Client: The target is a nucleoid-associated protein of the YbaB/EbfC family from Chloroflexota: MSRQKNKPNKLSKGAGGIKGKFKQIQQLKQMQEEMKKTRSALAKEVVTVVSSEGGVTIEITGDQRVENILISKEFFASVDAKSLEDVLVKSVNEAIEQSQSLAASRLEKLTSGLGLGLS

The starting nanobody, numbered sequentially along its chain, is: QVQLQESGGGLVMTGGSLRLSCAVSGRTLDIPAYAWFRQAPGKEREFVSGMRLIDDSTYSADSVKDRFTISRDKTKNTVYLQMNSLKPEDTAVYYCAASRVMIRIPGGIILLNLYWGQGTQVTVSS

Structure prediction before any mutation:
Amino acid sequence: MSRQKNKPNKLSKGAGGIKGKFKQIQQLKQMQEEMKKTRSALAKEVVTVVSSEGGVTIEITGDQRVENILISKEFFASVDAKSLEDVLVKSVNEAIEQSQSLAASRLEKLTSGLGLGLS
Amino acid sequence: QVQLQESGGGLVMTGGSLRLSCAVSGRTLDIPAYAWFRQAPGKEREFVSGMRLIDDSTYSADSVKDRFTISRDKTKNTVYLQMNSLKPEDTAVYYCAASRVMIRIPGGIILLNLYWGQGTQVTVSS
Repeated sequence: MSRQKNKPNKLSKGAGGIKGKFKQIQQLKQMQEEMKKTRSALAKEVVTVVSSEGGVTIEITGDQRVENILISKEFFASVDAKSLEDVLVKSVNEAIEQSQSLAASRLEKLTSGLGLGLS
Repeated sequence: QVQLQESGGGLVMTGGSLRLSCAVSGRTLDIPAYAWFRQAPGKEREFVSGMRLIDDSTYSADSVKDRFTISRDKTKNTVYLQMNSLKPEDTAVYYCAASRVMIRIPGGIILLNLYWGQGTQVTVSS
């Protein structure tokens, strides 16, 4: 994971040569492999979000696939379609935000080892 | 705004049992998980046992998984920790916690955005 040290600009003088370009290609390939592993791990991690009113639970993977939407019988009986739609929109968006935060945390760890400033 | 109040701690002999209670009130409808943590003097607070509310599945640290059981009573809004076969190394302040963000991973759970009770002392004497 920490196979390469990122160097200050002083150490990158001469990176314009043929060996410098070859090293950059190897670093890109290594990063592609690590990102693939990271995406695979995220697909197995499930974030659970419960609506603020209760009654709606959303399970979403770290790669933003919704696995489950659960609506309790009591909540369903207490709302009309418009109210339920509003809660679902809020809950699904919260689930997406939490999944993106998980993915960003994993990418932060990966890119800090490579010195890439992703935003 | 979730509020958590632990009770049931005390002094117990090695091999004994205790049941801790955690009364839960306030904003509770959007909590996916409850858990117990403990902190021995001079050590970091550590996970003991947790419960996922969607299906009541439970997770426990290896050091306690055969001896401690988390449970809840939905009608009393109370979470319990049954502690059996207590050892001196179980001596700690035990904290009830509510997690607003729970992540299920292979082999366990990650609990984020934790809210804590005030803790209850458990002392196990030899």

Consultant: All structures and binding effects here are predicted by computation rather than measured.

Client: What happens with Leu29 to Phe in the binder's CDR1 and Ile105 to Gly in CDR3?

Consultant: Leu29 rests against target Glu53, and Ile105 against target Glu45. By the model, this variant is much less likely to bind. Phe29 spreads across target Ser52, Glu53 and Gly54, but Gly105 hardly reaches the target, and binder Val101 leaves target Gln98. Glycine's flexibility may loosen CDR3, though either replacement could be responsible.

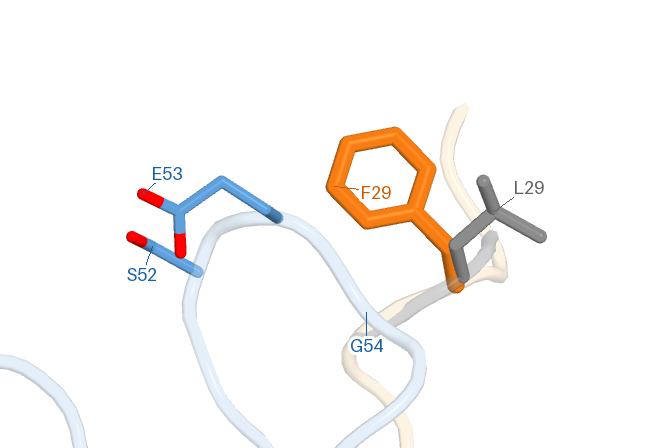
Leu29 to Phe beside target Ser52, Glu53 and Gly54, with the old side chain gray, the new orange and target residues blue. Here and below, any dashes link polar atoms that lie close in one sampled model; the text goes by what most predictions agree on, which may be fewer bonds.

Client: What about Arg104 to Leu, Ile105 to Gln and Pro106 to Val?

Consultant: Arg104 hydrogen-bonds to target Val46, backbone to backbone, and forms a salt bridge with target Glu59. Ile105 and Pro106 touch target Glu45 and Lys44, respectively. Predicted binding becomes far less likely. The backbone bond survives and Gln105 hydrogen-bonds to Glu45, but the salt bridge and Lys44 contact disappear. Losing proline may also relax the loop's shape.

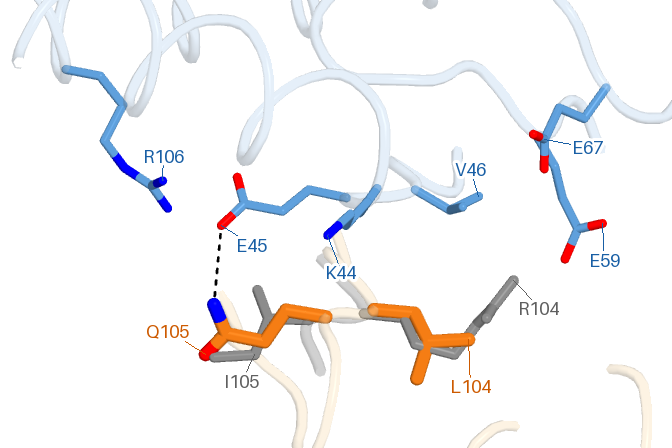
Arg104 to Leu and Ile105 to Gln near target Glu45, Val46 and Glu59.

Client: And Ile54 to Val in CDR2, with Met102 to Val in CDR3?

Consultant: Ile54 lies against target Thr57 and Leu70, while Met102 makes a backbone hydrogen bond with target Thr48. This variant is more likely to bind, by the model, and becomes the baseline. Val54 retains Thr57, and Val102 adds packing against Thr48. Valine favors extended backbones, which may suit pairing with this target strand. The gain comes despite losing binder Arg104's salt bridge.

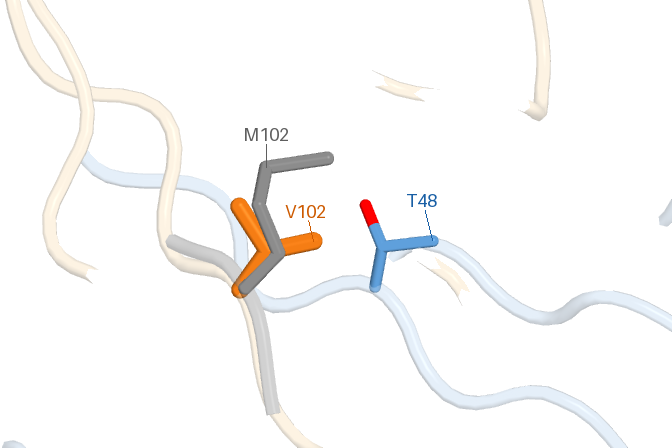
Met102 to Val beside target Thr48.

Client: How do Arg52 to Leu and Ile105 to Leu fare?

Consultant: Arg52, in CDR2, hydrogen-bonds to target Thr48 and pairs with the charge of target Glu59; Ile105 touches target Glu45. The model makes binding much less likely and cannot place the nanobody reliably, so new contacts are unknown. Leucine cannot supply Arg52's polar bonds, a plausible but unisolated cause.

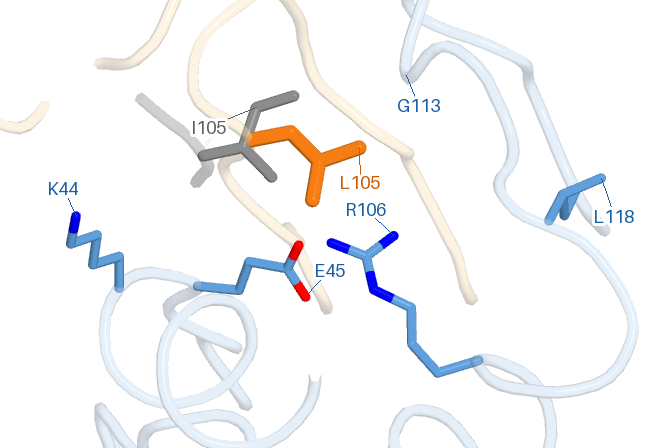
Ile105 to Leu with target Lys44, Glu45 and Arg106.

Client: Suppose we take Val54 to Phe and Val102 to Met?

Consultant: Val54 contacts target Thr57, and Val102 both bonds to and leans on target Thr48. The predicted chance of binding falls sharply. Phe54 touches target Leu70 instead, and Met102 keeps the Thr48 contacts. Binder Arg104 regains its salt bridge, but binder Val101 loses target Gln98. The bulkier pair may shift the fit.

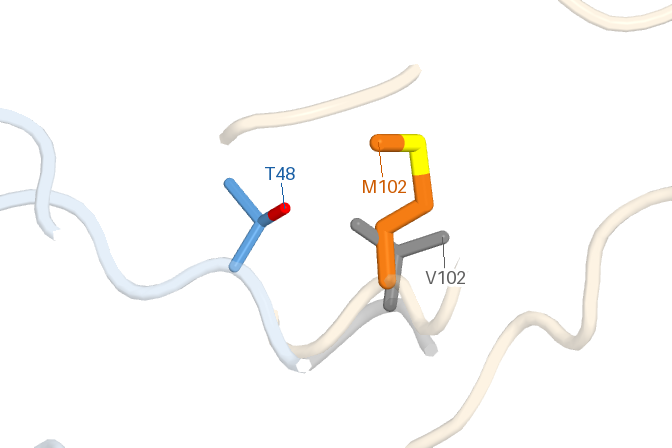
Val102 to Met beside target Thr48.

Client: What comes of Asp30 to Thr and Arg52 to Tyr?

Consultant: Asp30 sits against target Val50 and Ser52, while Arg52 bonds to target Thr48 and Glu59. Binding is more likely, by the model, making this the baseline. Thr30 keeps Ser52. Tyr52 hydrogen-bonds to both Thr48 and Glu59 and lays its ring against Thr48. Binder Arg27 reaches Ser52's backbone and binder Arg104 recovers Glu59, although some packing elsewhere goes. Tyrosine's mix of polarity and surface may help, as may removing an acid near an acidic target loop.

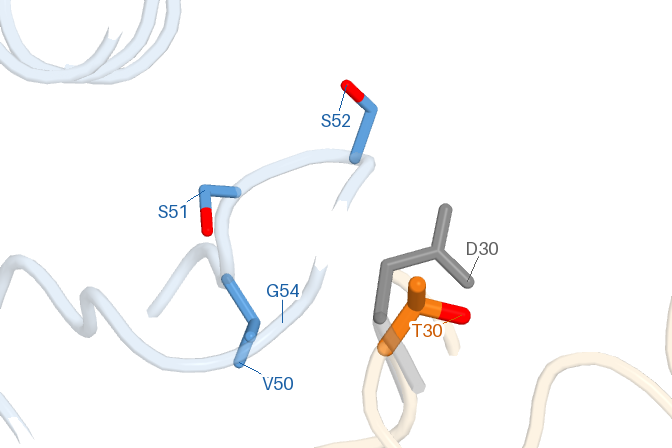
Asp30 to Thr near target Val50, Ser51, Ser52 and Gly54.

Client: How about Leu29 to Asp, Val101 to Arg and Ile105 to Val?

Consultant: Leu29 now only grazes target Val50 and Gly54. Val101 meets the target helix at Gln98, and Ile105 touches target Glu45. The variant is about as likely to bind, by the model, so the baseline stays. Asp29 settles against Gly54, Arg101 only brushes the helix, and Val105 keeps Glu45. Binder Thr30 loses target Ser52, so gains and losses may cancel.

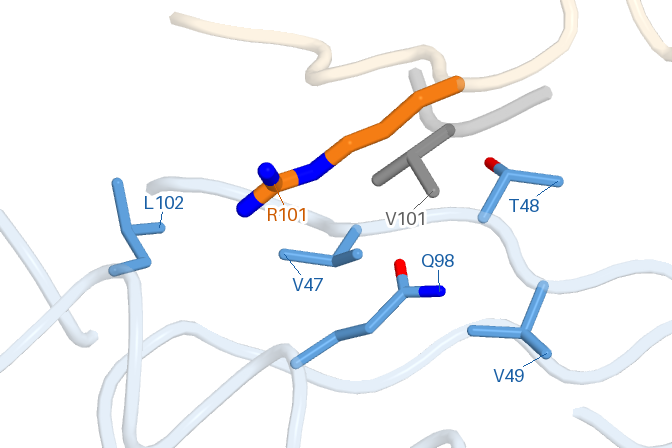
Val101 to Arg near target Val49, Gln98 and Leu102.

Client: And Pro32 to Ala with Val101 to Arg and Ile105 to Val?

Consultant: Pro32, in CDR1, rests on target Val50; Val101 and Ile105 touch target Gln98 and Glu45. The model rates this variant less likely to bind. Arg101 hydrogen-bonds to Gln98 and touches target Val47, and Val105 retains Glu45. However, Ala32 makes only faint contact and binder Thr30 leaves target Ser52. Weaker CDR1 packing may outweigh the new bond.

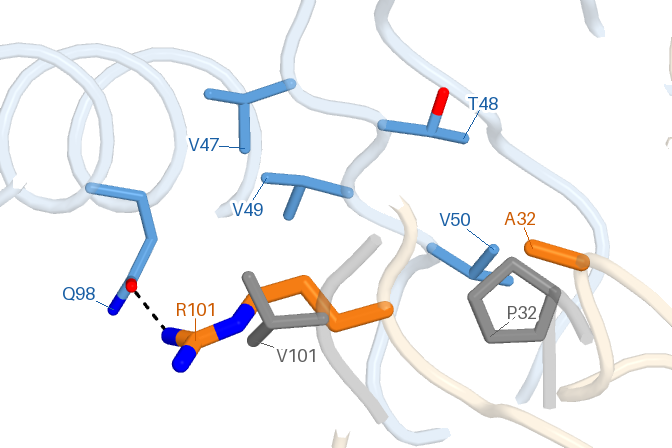
Val101 to Arg and Pro32 to Ala near target Val47, Val50 and Gln98.

Client: What if Ile31 to Val accompanies Val101 to Arg?

Consultant: Ile31 has no lasting target contact, while Val101 leans on target Gln98. Here the model finds binding far less likely. Val31 skims target Val50, and Arg101 skims the helix. Binder Arg27 and Thr30 both lose target Ser52, though CDR1 gains contacts with target Gly54 and Thr48. Ile31 may support that loop from within.

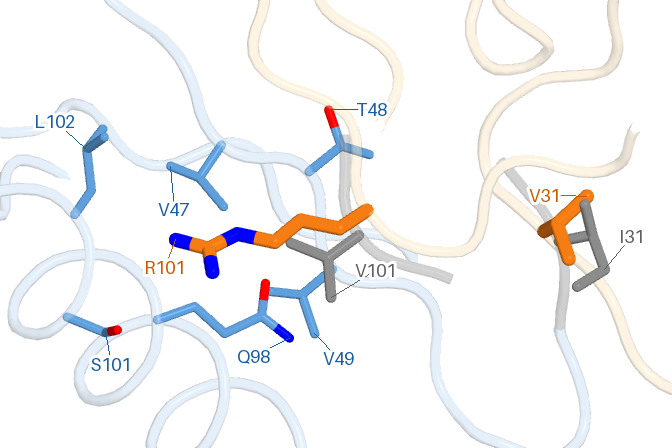
Val101 to Arg and Ile31 to Val with target Val49, Gln98, Ser101 and Leu102.

Client: What about just Pro32 to Ala and Val101 to Arg?

Consultant: The original residues touch target Val50 and Gln98, respectively. This pair is less likely to bind, by the model. Arg101 forms a salt bridge with target Glu94 and a hydrogen bond with Gln98, and binder Arg27 pairs with target Glu53. Yet Ala32 hardly makes contact and binder Thr30 again loses target Ser52. The pair loses with either Ile or Val at 105, and added salt bridges evidently guarantee nothing.

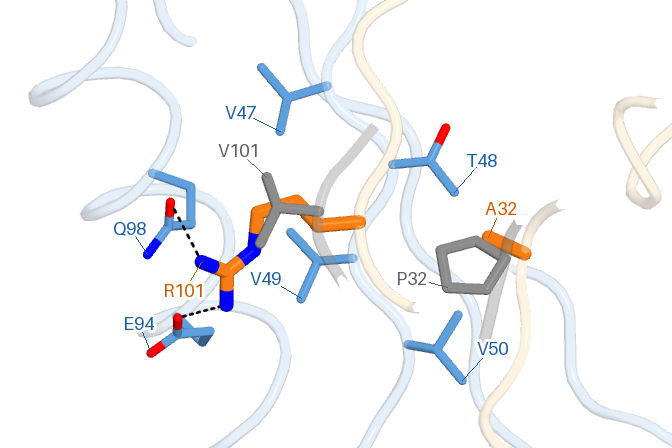
Val101 to Arg and Pro32 to Ala near target Val50, Glu94 and Gln98.

Client: How do Leu29 to Asp, Pro32 to Ala and Ala33 to Gly do together?

Consultant: Leu29 grazes target Val50 and Gly54, Pro32 rests on Val50, and Ala33 has no consistent target contact. The model judges this variant more likely to bind, and it becomes the baseline. The new residues touch little themselves. Instead, binder Arg100 gains backbone hydrogen bonding with Val50 and contact with target Ser52, while binder Arg27 switches to target Glu53's backbone. A more pliable CDR1 may let CDR3 pair further along the target strand.

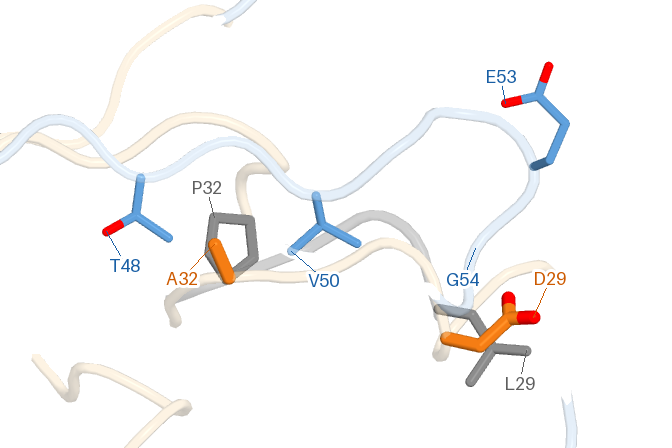
Leu29 to Asp and Pro32 to Ala near target Thr48, Val50, Glu53 and Gly54.

Client: What of Thr30 to Pro, Arg100 to Lys and Val102 to Ile?

Consultant: Thr30 touches target Ser52. Arg100 bonds to target Val50's backbone, lies against Ser52 and forms a salt bridge with target Glu94. Val102 pairs with target Thr48's backbone. Binding is much less likely in this prediction. Pro30 touches Val50 and Ser52, and Ile102 keeps its bond, but Lys100 loses all those arginine contacts. Charge alone may not substitute for arginine's reach and branched hydrogen-bonding tip.

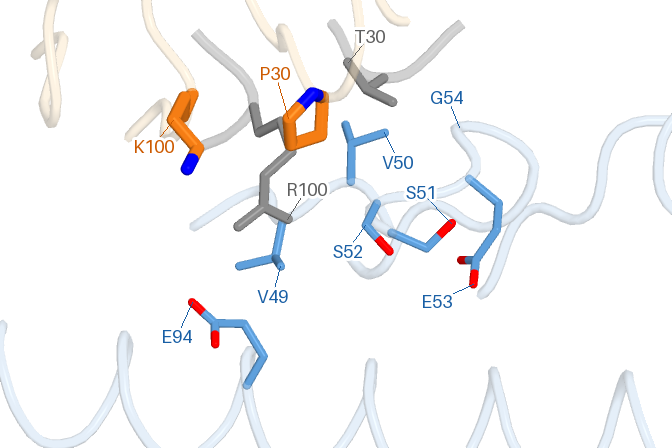
Arg100 to Lys and Thr30 to Pro near target Val50, Ser52 and Glu94.

Client: And Tyr52 to Glu with Asn113 to Tyr?

Consultant: Tyr52 hydrogen-bonds to target Thr48 and Glu59, while Asn113, in CDR3, just brushes target Gln98. By the model, the variant is less likely to bind. Tyr113 gains a hydrogen bond and packing with Gln98. Glu52 keeps the Thr48 bond but brings negative charge close to Glu59, and binder Arg104's salt bridge there disappears. Repulsion is a likely explanation.

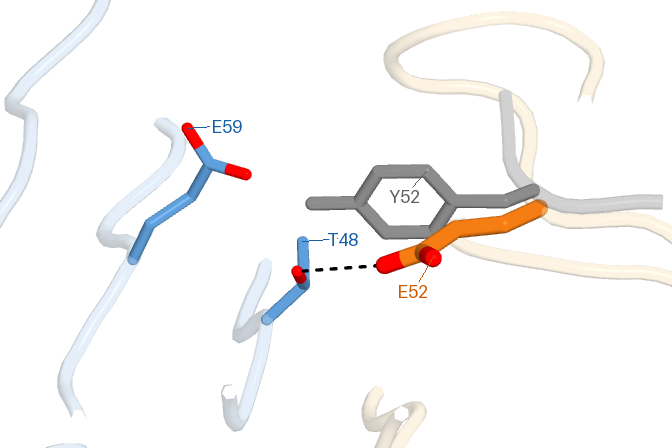
Tyr52 to Glu beside target Thr48 and Glu59.

Client: What do Val54 to Thr and Ile105 to Val do?

Consultant: Val54 now rests on target Leu70, and Ile105 on target Glu45. The predicted likelihood of binding is essentially unchanged, and the baseline stands. Thr54 makes only light contacts, while Val105 keeps Glu45. Both retain branching next to the backbone, which may explain the tolerance.

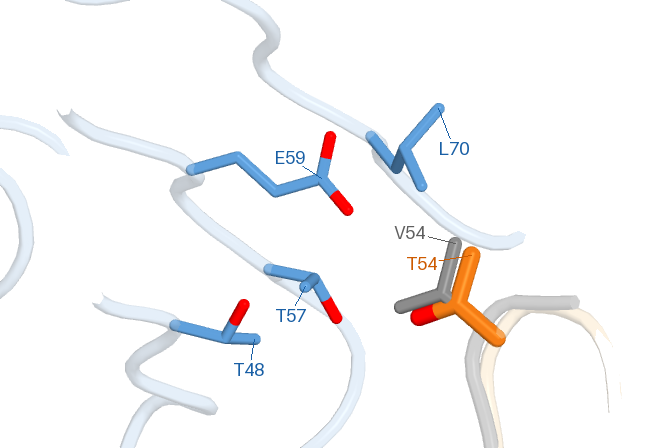
Val54 to Thr near target Thr57, Glu59 and Leu70.

Client: How about Asp29 to Pro and Val101 to Ala?

Consultant: Asp29 skims the target loop around Gly54, and Val101 sits against target Val49 and Gln98. This variant is far less likely to bind, by the model, which finds no dependable binding position. Alanine may underfill the space between target strand and helix, or proline may distort CDR1.

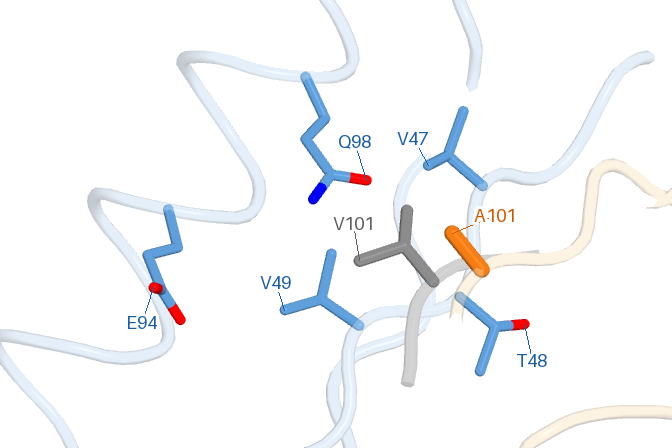
Val101 to Ala with target Val47, Val49 and Gln98.

Client: Suppose we combine Arg27 to Ser, Asp29 to Met and Val102 to Tyr?

Consultant: Arg27 hydrogen-bonds to target Glu53's backbone, Asp29 skims that loop, and Val102 pairs with target Thr48. The model considers binding less likely. Met29 touches target Gly54 and Tyr102 keeps the backbone bond, but Ser27 loses contact, probably being too short. Binder Thr30 also leaves target Ser52, and binder Ile103 trades target Leu102 for Val47.

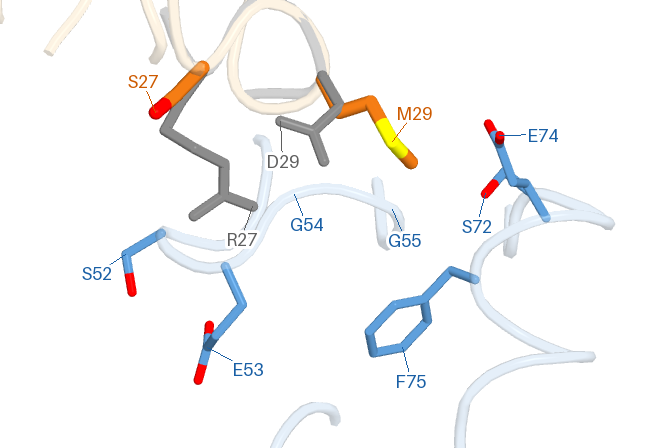
Asp29 to Met and Arg27 to Ser near target Ser52, Glu53 and Gly54.

Client: What about Arg27 to Glu and Val101 to Gln?

Consultant: Arg27 holds target Glu53's backbone, and Val101 contacts target Val49 and Gln98. Predicted binding is much less likely. Glu27 makes no lasting contact, Gln101 keeps only Gln98, and binder Arg100 loses its backbone pairing with target Val50. An acid probably suits the Glu53 loop poorly here, and glutamine offers Val49 a less hydrophobic partner.

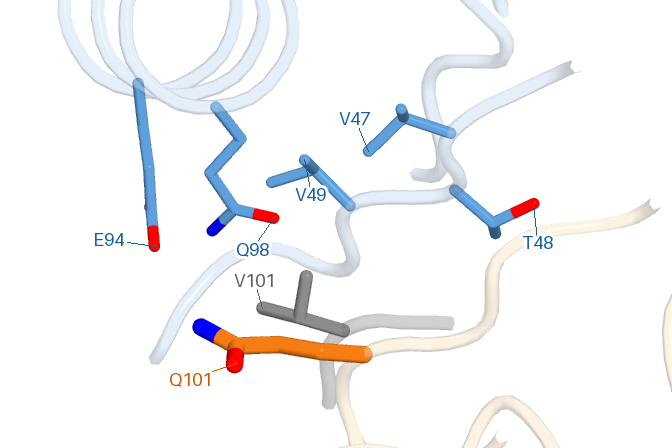
Val101 to Gln near target Val49, Glu94 and Gln98.

Client: And Val101 to Tyr with Ile103 to Gly?

Consultant: Val101 touches target Val49 and Gln98, while Ile103 lies against target Leu102. The variant is much less likely to bind, by the model. Tyr101 keeps both partners, but Gly103 loses Leu102, and binder Val54 leaves target Leu70. Glycine probably removes hydrophobic cover and loosens the strand, though tyrosine's bulk could contribute.

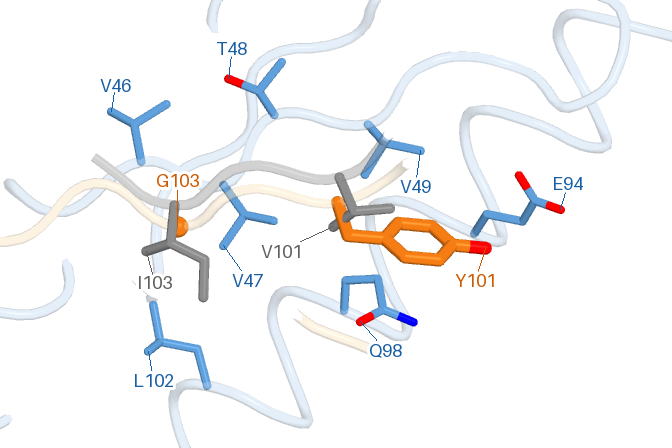
Val101 to Tyr and Ile103 to Gly near target Val49, Gln98 and Leu102.

Client: Which design is best overall?

Consultant: The baseline carrying Asp29, Thr30, Ala32, Gly33, Tyr52, Val54 and Val102. By the model, it is far more likely to bind than the starting nanobody, with a confidently predicted interface. Its sequence is: QVQLQESGGGLVMTGGSLRLSCAVSGRTDTIAGYAWFRQAPGKEREFVSGMYLVDDSTYSADSVKDRFTISRDKTKNTVYLQMNSLKPEDTAVYYCAASRVVIRIPGGIILLNLYWGQGTQVTVSS

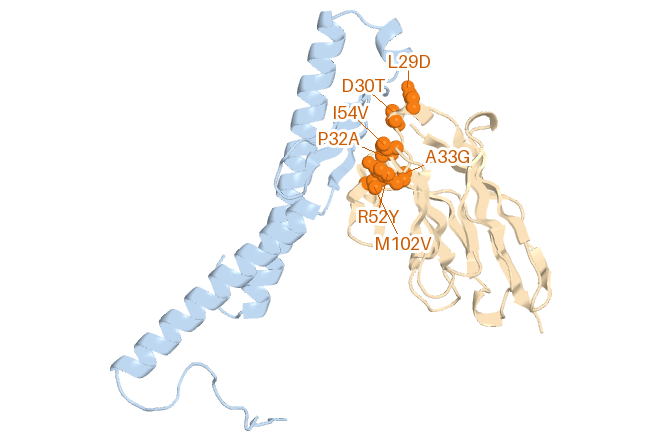
The whole final complex, with the target pale blue, the binder pale orange and side chains differing from the start as orange spheres.

Client: What does this target want from a binder?

Consultant: The predictions favor an extended CDR3 whose backbone at 100, 102 and 104 pairs with target Val50, Thr48 and Val46. Between those positions, Val101 and Ile103 supply hydrophobic contact where the target's strand meets its helix, at Val49, Gln98 and Leu102. Valine suits 102, and isoleucine or valine suits 105.

Around that core, they favor binder arginines at 27, 100 and 104, facing target Glu53, Glu94 and Glu59. Binder position 52 suits tyrosine, bonding to target Thr48 and Glu59, and 54 suits a small branched residue. In CDR1, Thr30 meets target Ser52, and Ala32 is favored in company with Asp29 and Gly33.

They disfavor variants with acids at binder 27 or 52, glycine at 103 or 105, lysine at 100 or phenylalanine at 54, and no variant replacing Val101 improves on its baseline. Because the replacements come in groups, these preferences remain inferences.